Q: What is the target?

A: It is 7-cyano-7-deazaguanine reductase from Azospirillum, and the binder is a nanobody.

Q: Here is the target sequence: MRRERLSTRPSPDARHDFLVELRGEPLPGVRLTLRLVPDLLVPDPASVVTYLAEFAGYADGLEALAVAILDDINNELVPRWVEVAVESDTPLPHRVVIEDRQPAWDNPRLVGRLRPL

And the starting nanobody: QVQLVESGGGMVQPGGSLRLSCAASGFTFDDYFMSWVRRAPGKGPEWVSTINSRNNYISYADSVKGRFTISRDNAKNTLYLQMNSLKPEDTALYYCTASRYRRRPALGDGDAYWGQGTQVTVSS

A model of the two together, with the target as the first chain:
């Protein structure tokens, strides 16, 4: 299972909201921007590289890809907030963005400072 | 068919302990967040605790922190709740729930599986 490749460390500071942004290429020509606000767990960046490599040959489209990544991040990192953006120039320049958050969490000042997609 | 079967409820005096179990079948247990939710007489559901599939994310309601311990055994498809220092306000029907999503079931996760519950009564 792809998500088993993701590993985590305890967050150094559960009192504050901070943003983690990771970029990658799950498939040739597909660019990922992953943004999250950690709760109790932070990702190990090396494990994310291994995780993304597990998408080799994925063929179900950008929407399904974004959902699959979102579900895996939600399950393994359990963040307060997460945004998955995937984009490709083929067959037509297009981008899929999906976000989720824990129901009781909000931080509009932090999220509002992020660069628009 | 999905089944969640809770057990281990009963009557206990204040300060006592109980251990609840939830046996799961009909789905891939290791892929699910597991939670305990309780419903006291005349009240709506109250989320108690959640544990993720890897046992490295565990969260509790403030009302039970330090007294209750959630755990799971993925090899046995079983969820547990160790309840210590029980108080009369812990009296409730305790439900086991399973969700593919990290969302707490009592907060509107409509695709969670639910058991039928086990009664816990704390009184003199």
């Amino acid at each position: 299972m792809r998500r088993e490749r993701l590993s985590t460390r305890p967050s150094p500071d559960a009192r504050h909201d901070f943003l983690v942004e990771l970029r990658g290429e799950p498939l040739p020509g597909v660019r990922l921007t992953l943004r999250l606000v950690p709760d109790l767990l932070v990702p190990d960046p090396a494990s994310v590289v291994t995780y993304l490599a597990e998408f080799a040959g994925y063929a179900d489209g950008l929407e399904a890809l974004a959902v699959a990544i979102l579900d895996d991040i939600n399950n393994e990192l359990v963040p307060r907030w997460v945004e998955v953006a995937v984009e490709s120039d083929t067959p037509l320049p297009h981008r899929v963005v999906i976000e989720d958050r824990q129901p009781a969490w909000d931080n509009p000042r932090l999220v509002g400072r992020l660069r628009p997609l | 068919q999905v089944q969640l079967v809770e057990s281990g409820g009963g009557m206990v005096q204040p300060g006592g302990s109980l251990r609840l179990s939830c046996a799961a079948s009909g789905f891939t247990f290791d892929d699910y967040f597991m939670s305990w939710v309780r419903r006291a007489p005349g009240k709506g559901p109250e989320w108690v605790s959640t544990i993720n599939s890897r046992n490295n994310y565990i969260s509790y309601a403030d009302s039970v922190k330090g007294r209750f311990t959630i755990s799971r055994d993925n090899a046995k498809n079983t969820l547990y709740l160790q309840m210590n220092s029980l108080k009369p306000e812990d009296t409730a029907l305790y439900y086991c729930t399973a969700s593919r999503y990290r969302r707490r079931p009592a907060l509107g996760d409509g695709d969670a599986y639910w058991g039928q519950g086990t009664q816990v009564t704390v009184s003199s």

Where do they meet?

A: The CDR loops reach the target's N-terminal stretch around Arg3, its Asp39 and Leu40, its Asn74 to Val78 segment, and its Asp100 and Gln102. Numbering is sequential along each chain, without an antibody scheme. All structures and binding changes here are computed predictions, not measurements.

Q: What happens with Ser53Thr, Asn56Gly, Tyr101Arg and Asp111Gly in the nanobody?

A: In CDR2, Ser53 hydrogen-bonds to target Arg3, and Asn56 to target Thr8. In CDR3, Tyr101 grazes target Asp71, while Asp111 has no lasting contact. Predicted affinity falls, so the start remains the working design. No reliable pose emerges to explain why.

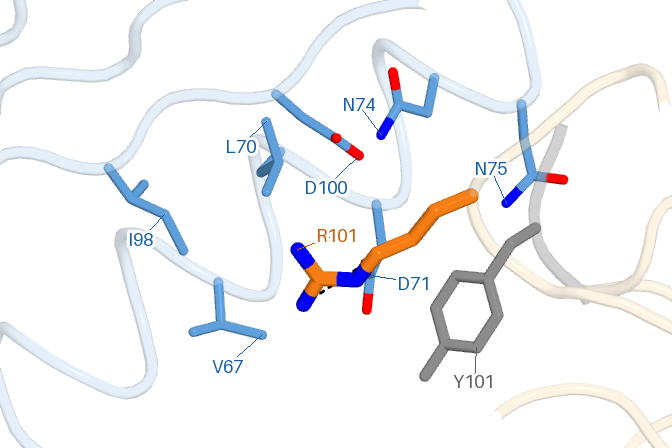
Tyr101Arg near target Asp71, Asn74 and Asp100, with the old side chain gray, the new one orange and target residues blue. Each close-up shows one of several predicted models, with close polar atoms joined by dashes; a bond that most other predictions lack is treated as absent in the text.

Q: And Ser53Gly with Arg100Glu?

A: Ser53 bonds to target Arg3, and CDR3's Arg100 brushes target Asn75. Predicted affinity rises, and both mutations are kept. Gly53 has no stable contact and Glu100 only brushes the same asparagine, so the contacts leave the gain unexplained.

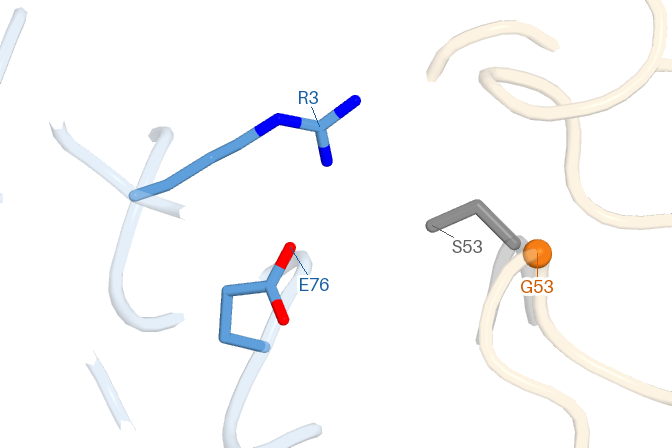
Ser53Gly beside target Arg3 and Glu76.

Q: What about Phe33Met and Arg103Asn?

A: Phe33 in CDR1 rests against target Asn75 and Val78, while Arg103 in CDR3 now lacks a regular partner. This step raises predicted affinity, and both join the working design. In a shifted pose, Met33 retains target Val78, and Asn103 hydrogen-bonds to target Asp71 and Asn75. Those bonds may help, though neither mutation is tested alone.

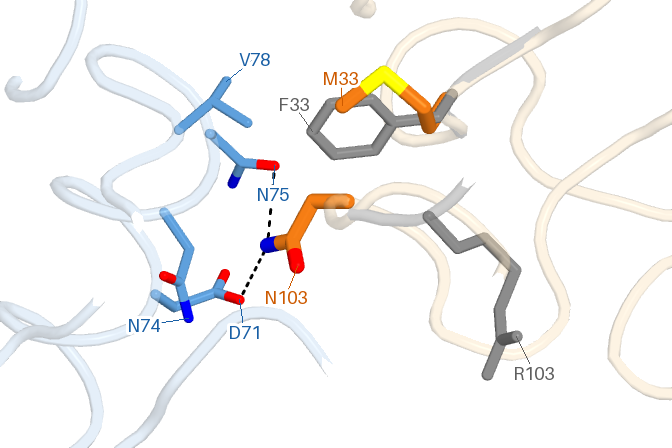
Arg103Asn and Phe33Met, superposed, with target Asp71, Asn74, Asn75 and Val78.

Q: How do Asp30Ser and Arg102Leu fare?

A: Asp30 in CDR1 has no persistent contact, and Arg102 in CDR3 forms a salt bridge with target Asp71. Predicted affinity falls, and neither is kept. The binder shifts, placing Leu102 against target Val78, Pro79 and their neighbors, while binder Asp31 loses its salt bridge to target Arg3. The lost charge pairs may outweigh the new packing.

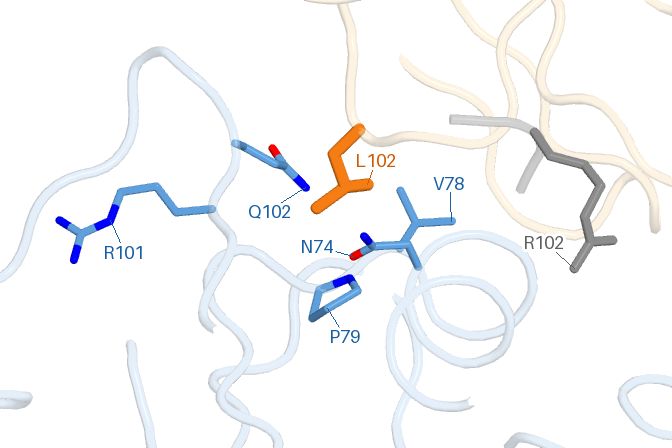
Arg102Leu, superposed, with target Asn74, Val78 and Pro79.

Q: What does Arg104Tyr do alone?

A: This CDR3 arginine pairs with target Asp100 and bonds to the backbone of target Arg101. Predicted affinity falls sharply, so arginine stays. Tyr104 bonds to target Asn74 and lies against target Val78, Pro79 and Gln102. In this setting, that packing apparently cannot replace the salt bridge and binder Asn103's bond to target Asp71, which also disappears.

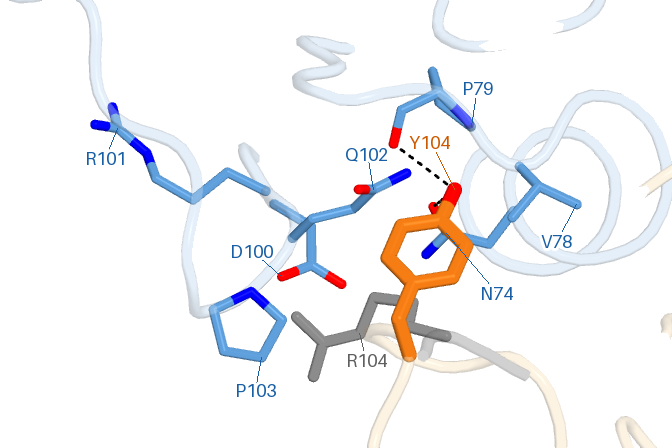
Arg104Tyr among target Asn74, Pro79, Asp100 and Gln102.

Q: And Arg102Leu paired with Gly108Asp?

A: Arg102 bridges to target Asp71, while Gly108 in CDR3 has no lasting contact. Predicted affinity is about unchanged, and the working design stands. The pose moves, and Leu102 settles against target Val78 and Pro79, its backbone bonding to target Asp100. Gains and losses plausibly cancel.

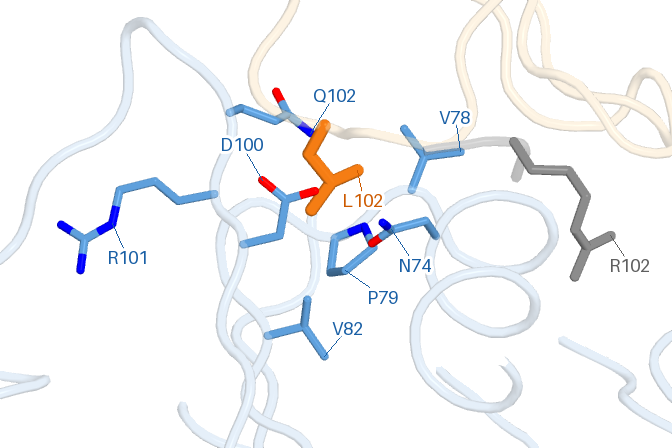
Arg102Leu, superposed, with target Val78, Pro79 and Asp100.

Q: What comes of Tyr57Trp and Arg104Val?

A: Tyr57 in CDR2 hydrogen-bonds to target Asp39 and leans on target Leu40 and Val78; Arg104 pairs with target Asp100. A large fall in predicted affinity rules the pair out. Trp57 keeps most of those contacts, but Val104 holds none and the pose shifts, suggesting that losing the arginine contributes.

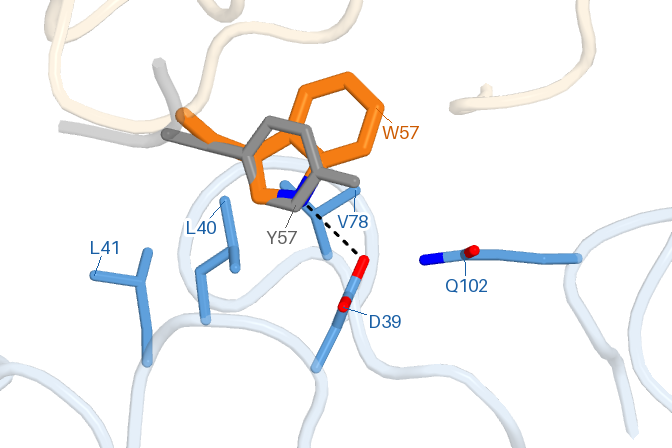
Tyr57Trp beside target Asp39, Leu40 and Val78.

Q: What if CDR2 takes Arg54Tyr, Asn56Leu, Tyr57Ser and Ser59Val?

A: Arg54 forms a salt bridge with target Glu76, whose backbone bonds to binder Asn56. Tyr57 bonds to target Asp39, and Ser59 skims target Leu40. Predicted affinity falls steeply, and all are discarded. The binder cannot be placed confidently, perhaps because several polar anchors vanish together.

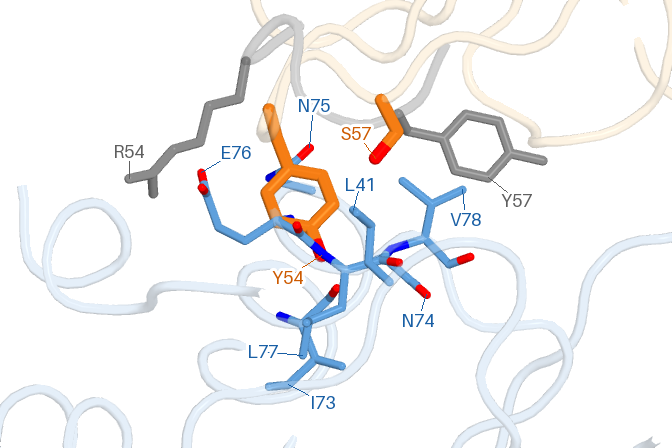
Arg54Tyr and Tyr57Ser, superposed, near target Leu41, Glu76 and Val78.

Q: And Asn52His, Asn56Gly, Asn103Arg and Arg104Pro?

A: CDR2's Asn52 and Asn56 bond to the target backbone, Asn103 to target Asp71 and Asn75, and Arg104 pairs with target Asp100. Here predicted affinity falls a long way, and none is retained. There is no dependable pose; lost bonds or proline's constraint on the loop could be responsible.

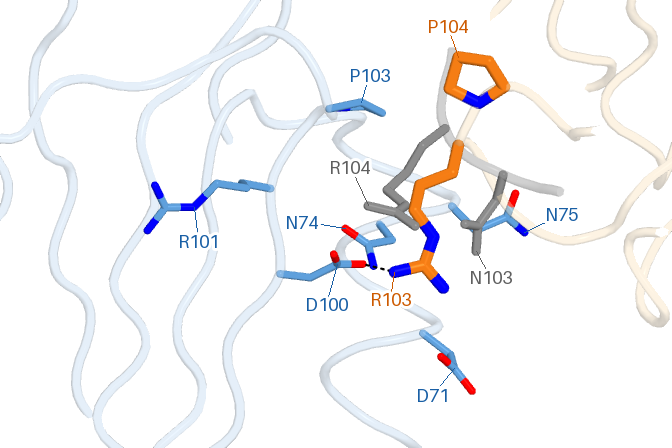
Asn103Arg and Arg104Pro with target Asp71, Asn75 and Asp100.

Q: What about Tyr101Arg, Arg102Leu, Arg104Tyr and Leu107Gly in CDR3?

A: Tyr101 and Leu107 touch target Pro103, while Arg102 and Arg104 pair with target Asp71 and Asp100, respectively. Predicted affinity rises, and all four enter the working design. In a shifted pose, Leu102 nestles among target Asn74, Val78, Pro79 and Asp100 to Gln102, and Tyr104 bonds to target Gln102. Binder Arg101 makes only glancing contact, and Gly107 nothing steady. Since Arg104Tyr alone is unfavorable, its effect seems to depend on its neighbors.

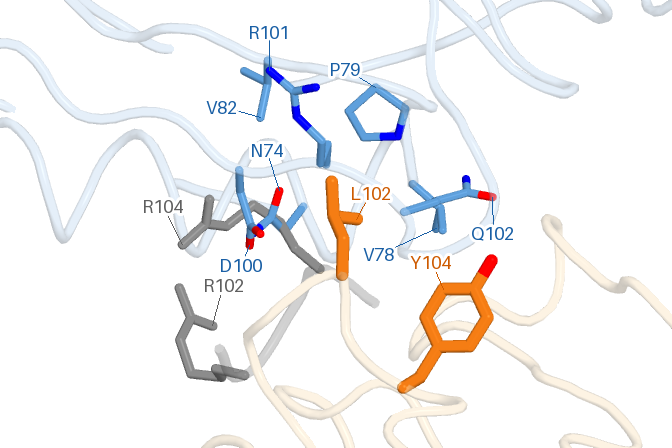
Arg102Leu and Arg104Tyr, superposed, with target Val78, Pro79, Asp100 and Gln102.

Q: How about Asp30Ser, Met33Phe, Asn56Asp and Leu102Arg?

A: Asp30's backbone now bonds to target Arg3 and Asn75, and Asn56 to target Thr8. Met33 and Leu102 both press against target Asn74 and Val78. Predicted affinity falls heavily, so the set is dropped. No trustworthy pose results, though arginine may no longer suit the leucine's niche.

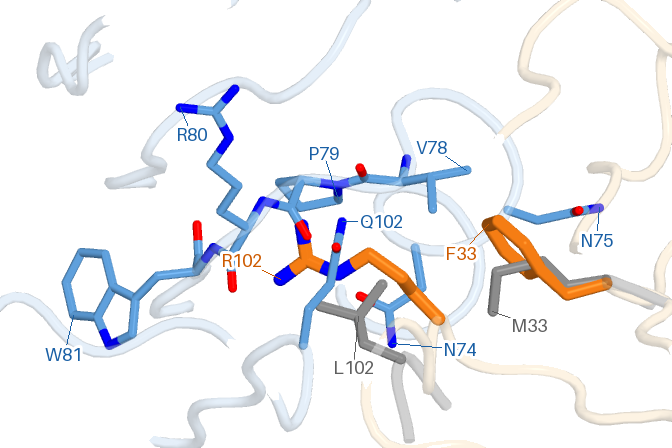
Leu102Arg and Met33Phe, superposed, near target Asn74, Val78 and Pro79.

Q: And Tyr32Thr with Arg54Ile?

A: Tyr32 in CDR1 grazes target Asn75. Arg54 pairs with target Glu76 and bonds to the backbone of target Arg3, Glu4 and Leu6. The fall in predicted affinity is large, and neither is kept. The pose is uncertain, but isoleucine's inability to make those polar contacts is a likely factor.

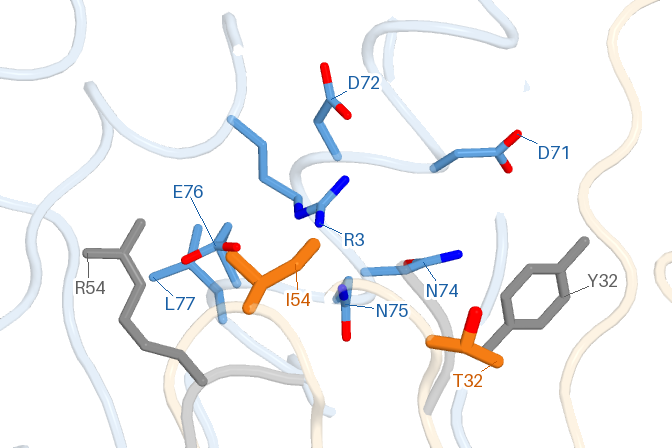
Arg54Ile and Tyr32Thr, superposed, near target Arg3, Asn75 and Glu76.

Q: What do Tyr57Phe and Glu100Asp do?

A: Tyr57 bonds to target Asp39. Glu100 lies against the likewise negative target Asp71, its backbone bonding to target Asn74. Predicted affinity falls sharply, leaving the working design as it is. Phe57 still packs but loses the hydrogen bond, and the shorter binder Asp100 loses the backbone bond. Either loss could matter.

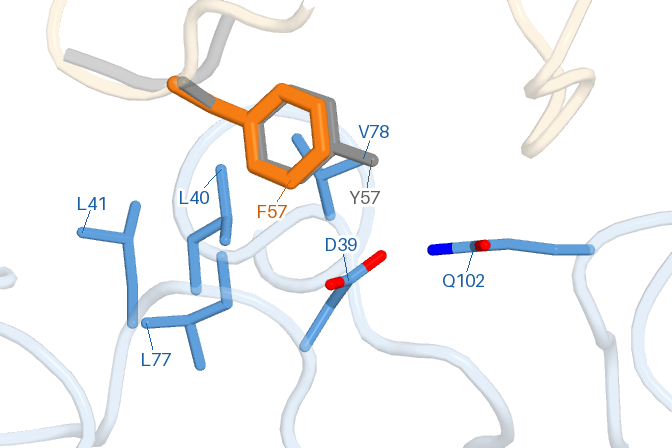
Tyr57Phe beside target Asp39, Leu40 and Val78.

Q: And Asp30Gly, Met33Ile, Arg54Ala and Asn56Ser?

A: The old residues' target partners include Arg3, Val78, Glu76 and Thr8, respectively. Predicted affinity falls, and the step is set aside. Gly30 keeps its backbone bond to target Arg3, and Ile33 meets target Asn74 and Asn75. Ser56 scarcely reaches the target and Ala54 disengages, which probably contributes.

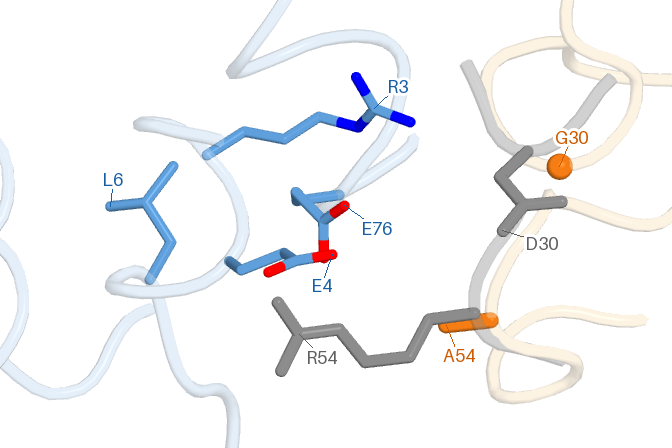
Arg54Ala and Asp30Gly with target Arg3, Glu4, Leu6 and Glu76.

Q: What follows from Gly53Glu and Leu102Thr?

A: Gly53's backbone bonds to target Asn75, and Leu102 covers the patch around target Pro79. Predicted affinity falls steeply; both are rejected. With no reliable pose, crowding at binder position 53 and reduced packing at 102 are only possibilities.

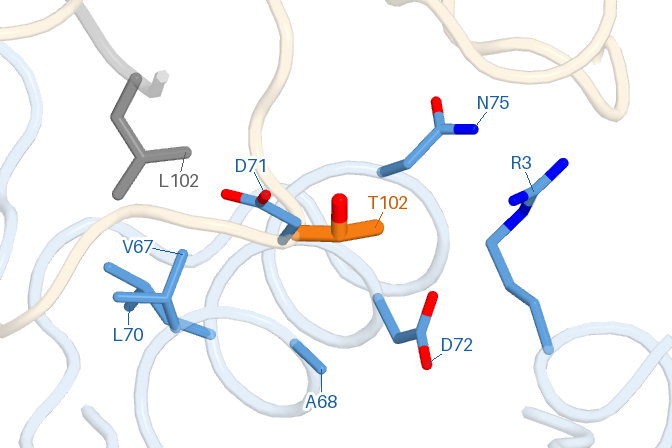
Leu102Thr, superposed, near target Leu70, Asp71 and Asn75.

Q: And Glu100Leu with Leu102Lys?

A: Glu100 contacts target Asp71 and Asn74, and Leu102 covers that same patch. The pair brings a large fall in predicted affinity and is dropped. Leu100 makes only faint contact, and Lys102 retains just target Val78 and Gln102, suggesting that a flexible, charged chain fits this spot poorly.

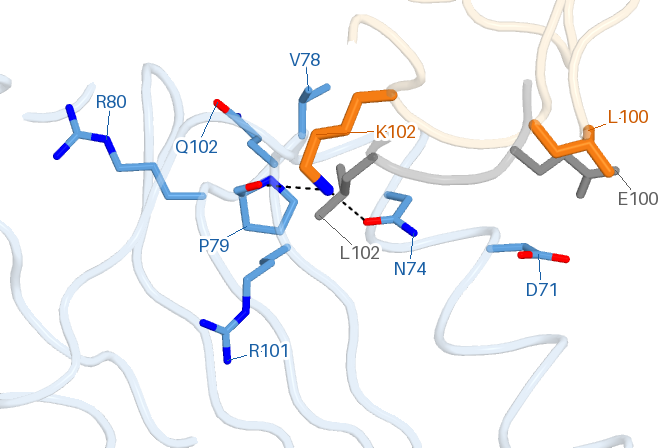
Leu102Lys and Glu100Leu with target Asp71, Val78 and Gln102.

Q: What about Arg54Tyr and Tyr57Leu?

A: Arg54 holds target Glu76 and the N-terminal backbone, and Tyr57 holds target Asp39. Predicted affinity falls greatly, so both originals stay. No clear pose forms, possibly because neither replacement can reproduce those polar links.

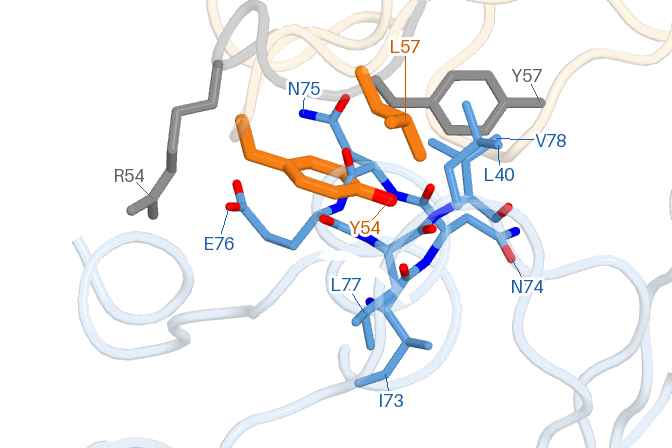
Tyr57Leu and Arg54Tyr, superposed, near target Leu40, Glu76 and Val78.

Q: And Glu100Asn alone?

A: Glu100 sits close to the negative target Asp71, with a backbone bond to target Asn74. Predicted affinity rises, and the mutation is kept. Asn100 preserves both the packing and the bond, so relief of charge repulsion is the likely reason. Leucine is also neutral, but its variant loses that bond.

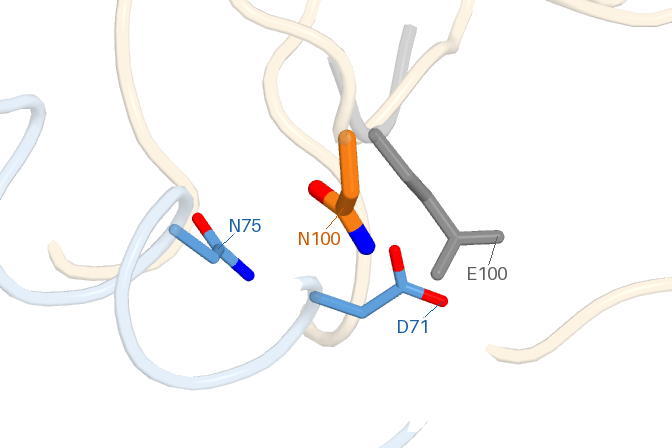
Glu100Asn beside target Asp71 and Asn75.

Q: Which design is best overall?

A: The one carrying Phe33Met, Ser53Gly, Arg100Asn, Tyr101Arg, Arg102Leu, Arg103Asn, Arg104Tyr and Leu107Gly. Its predicted affinity is far above the start's, and its interface is confidently modelled.

Its sequence is: QVQLVESGGGMVQPGGSLRLSCAASGFTFDDYMMSWVRRAPGKGPEWVSTINGRNNYISYADSVKGRFTISRDNAKNTLYLQMNSLKPEDTALYYCTASNRLNYPAGGDGDAYWGQGTQVTVSS

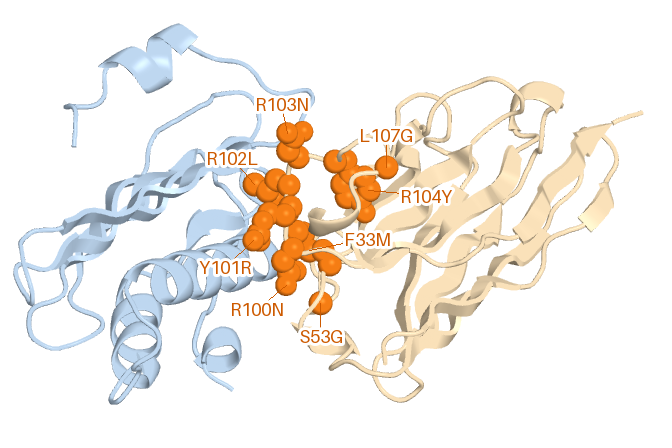
The whole complex, with the target pale blue, the binder pale orange and side chains that differ from the start as orange spheres.

Q: What does this target want from a binder?

A: The predictions favor polar anchors around a nonpolar contact. In CDR2, that means Arg54 for target Glu76 and the N-terminal backbone, and Tyr57, offering a hydroxyl to target Asp39 and a ring to target Leu40 and Val78. Binder Met33 and Leu102 also gather around target Val78, while binder Asp31 pairs with target Arg3 and the small Gly53 offers its backbone to target Asn75. Beside target Asp71, they favor a neutral, polar Asn100, with binder Arg101 supplying a salt bridge.

They disfavor an acid at binder position 100, as well as variants that replace Arg54 or Tyr57, or swap the settled Leu102 for a polar or charged residue. Most of that evidence comes from combined mutations, and CDR3 changes in particular are best judged together.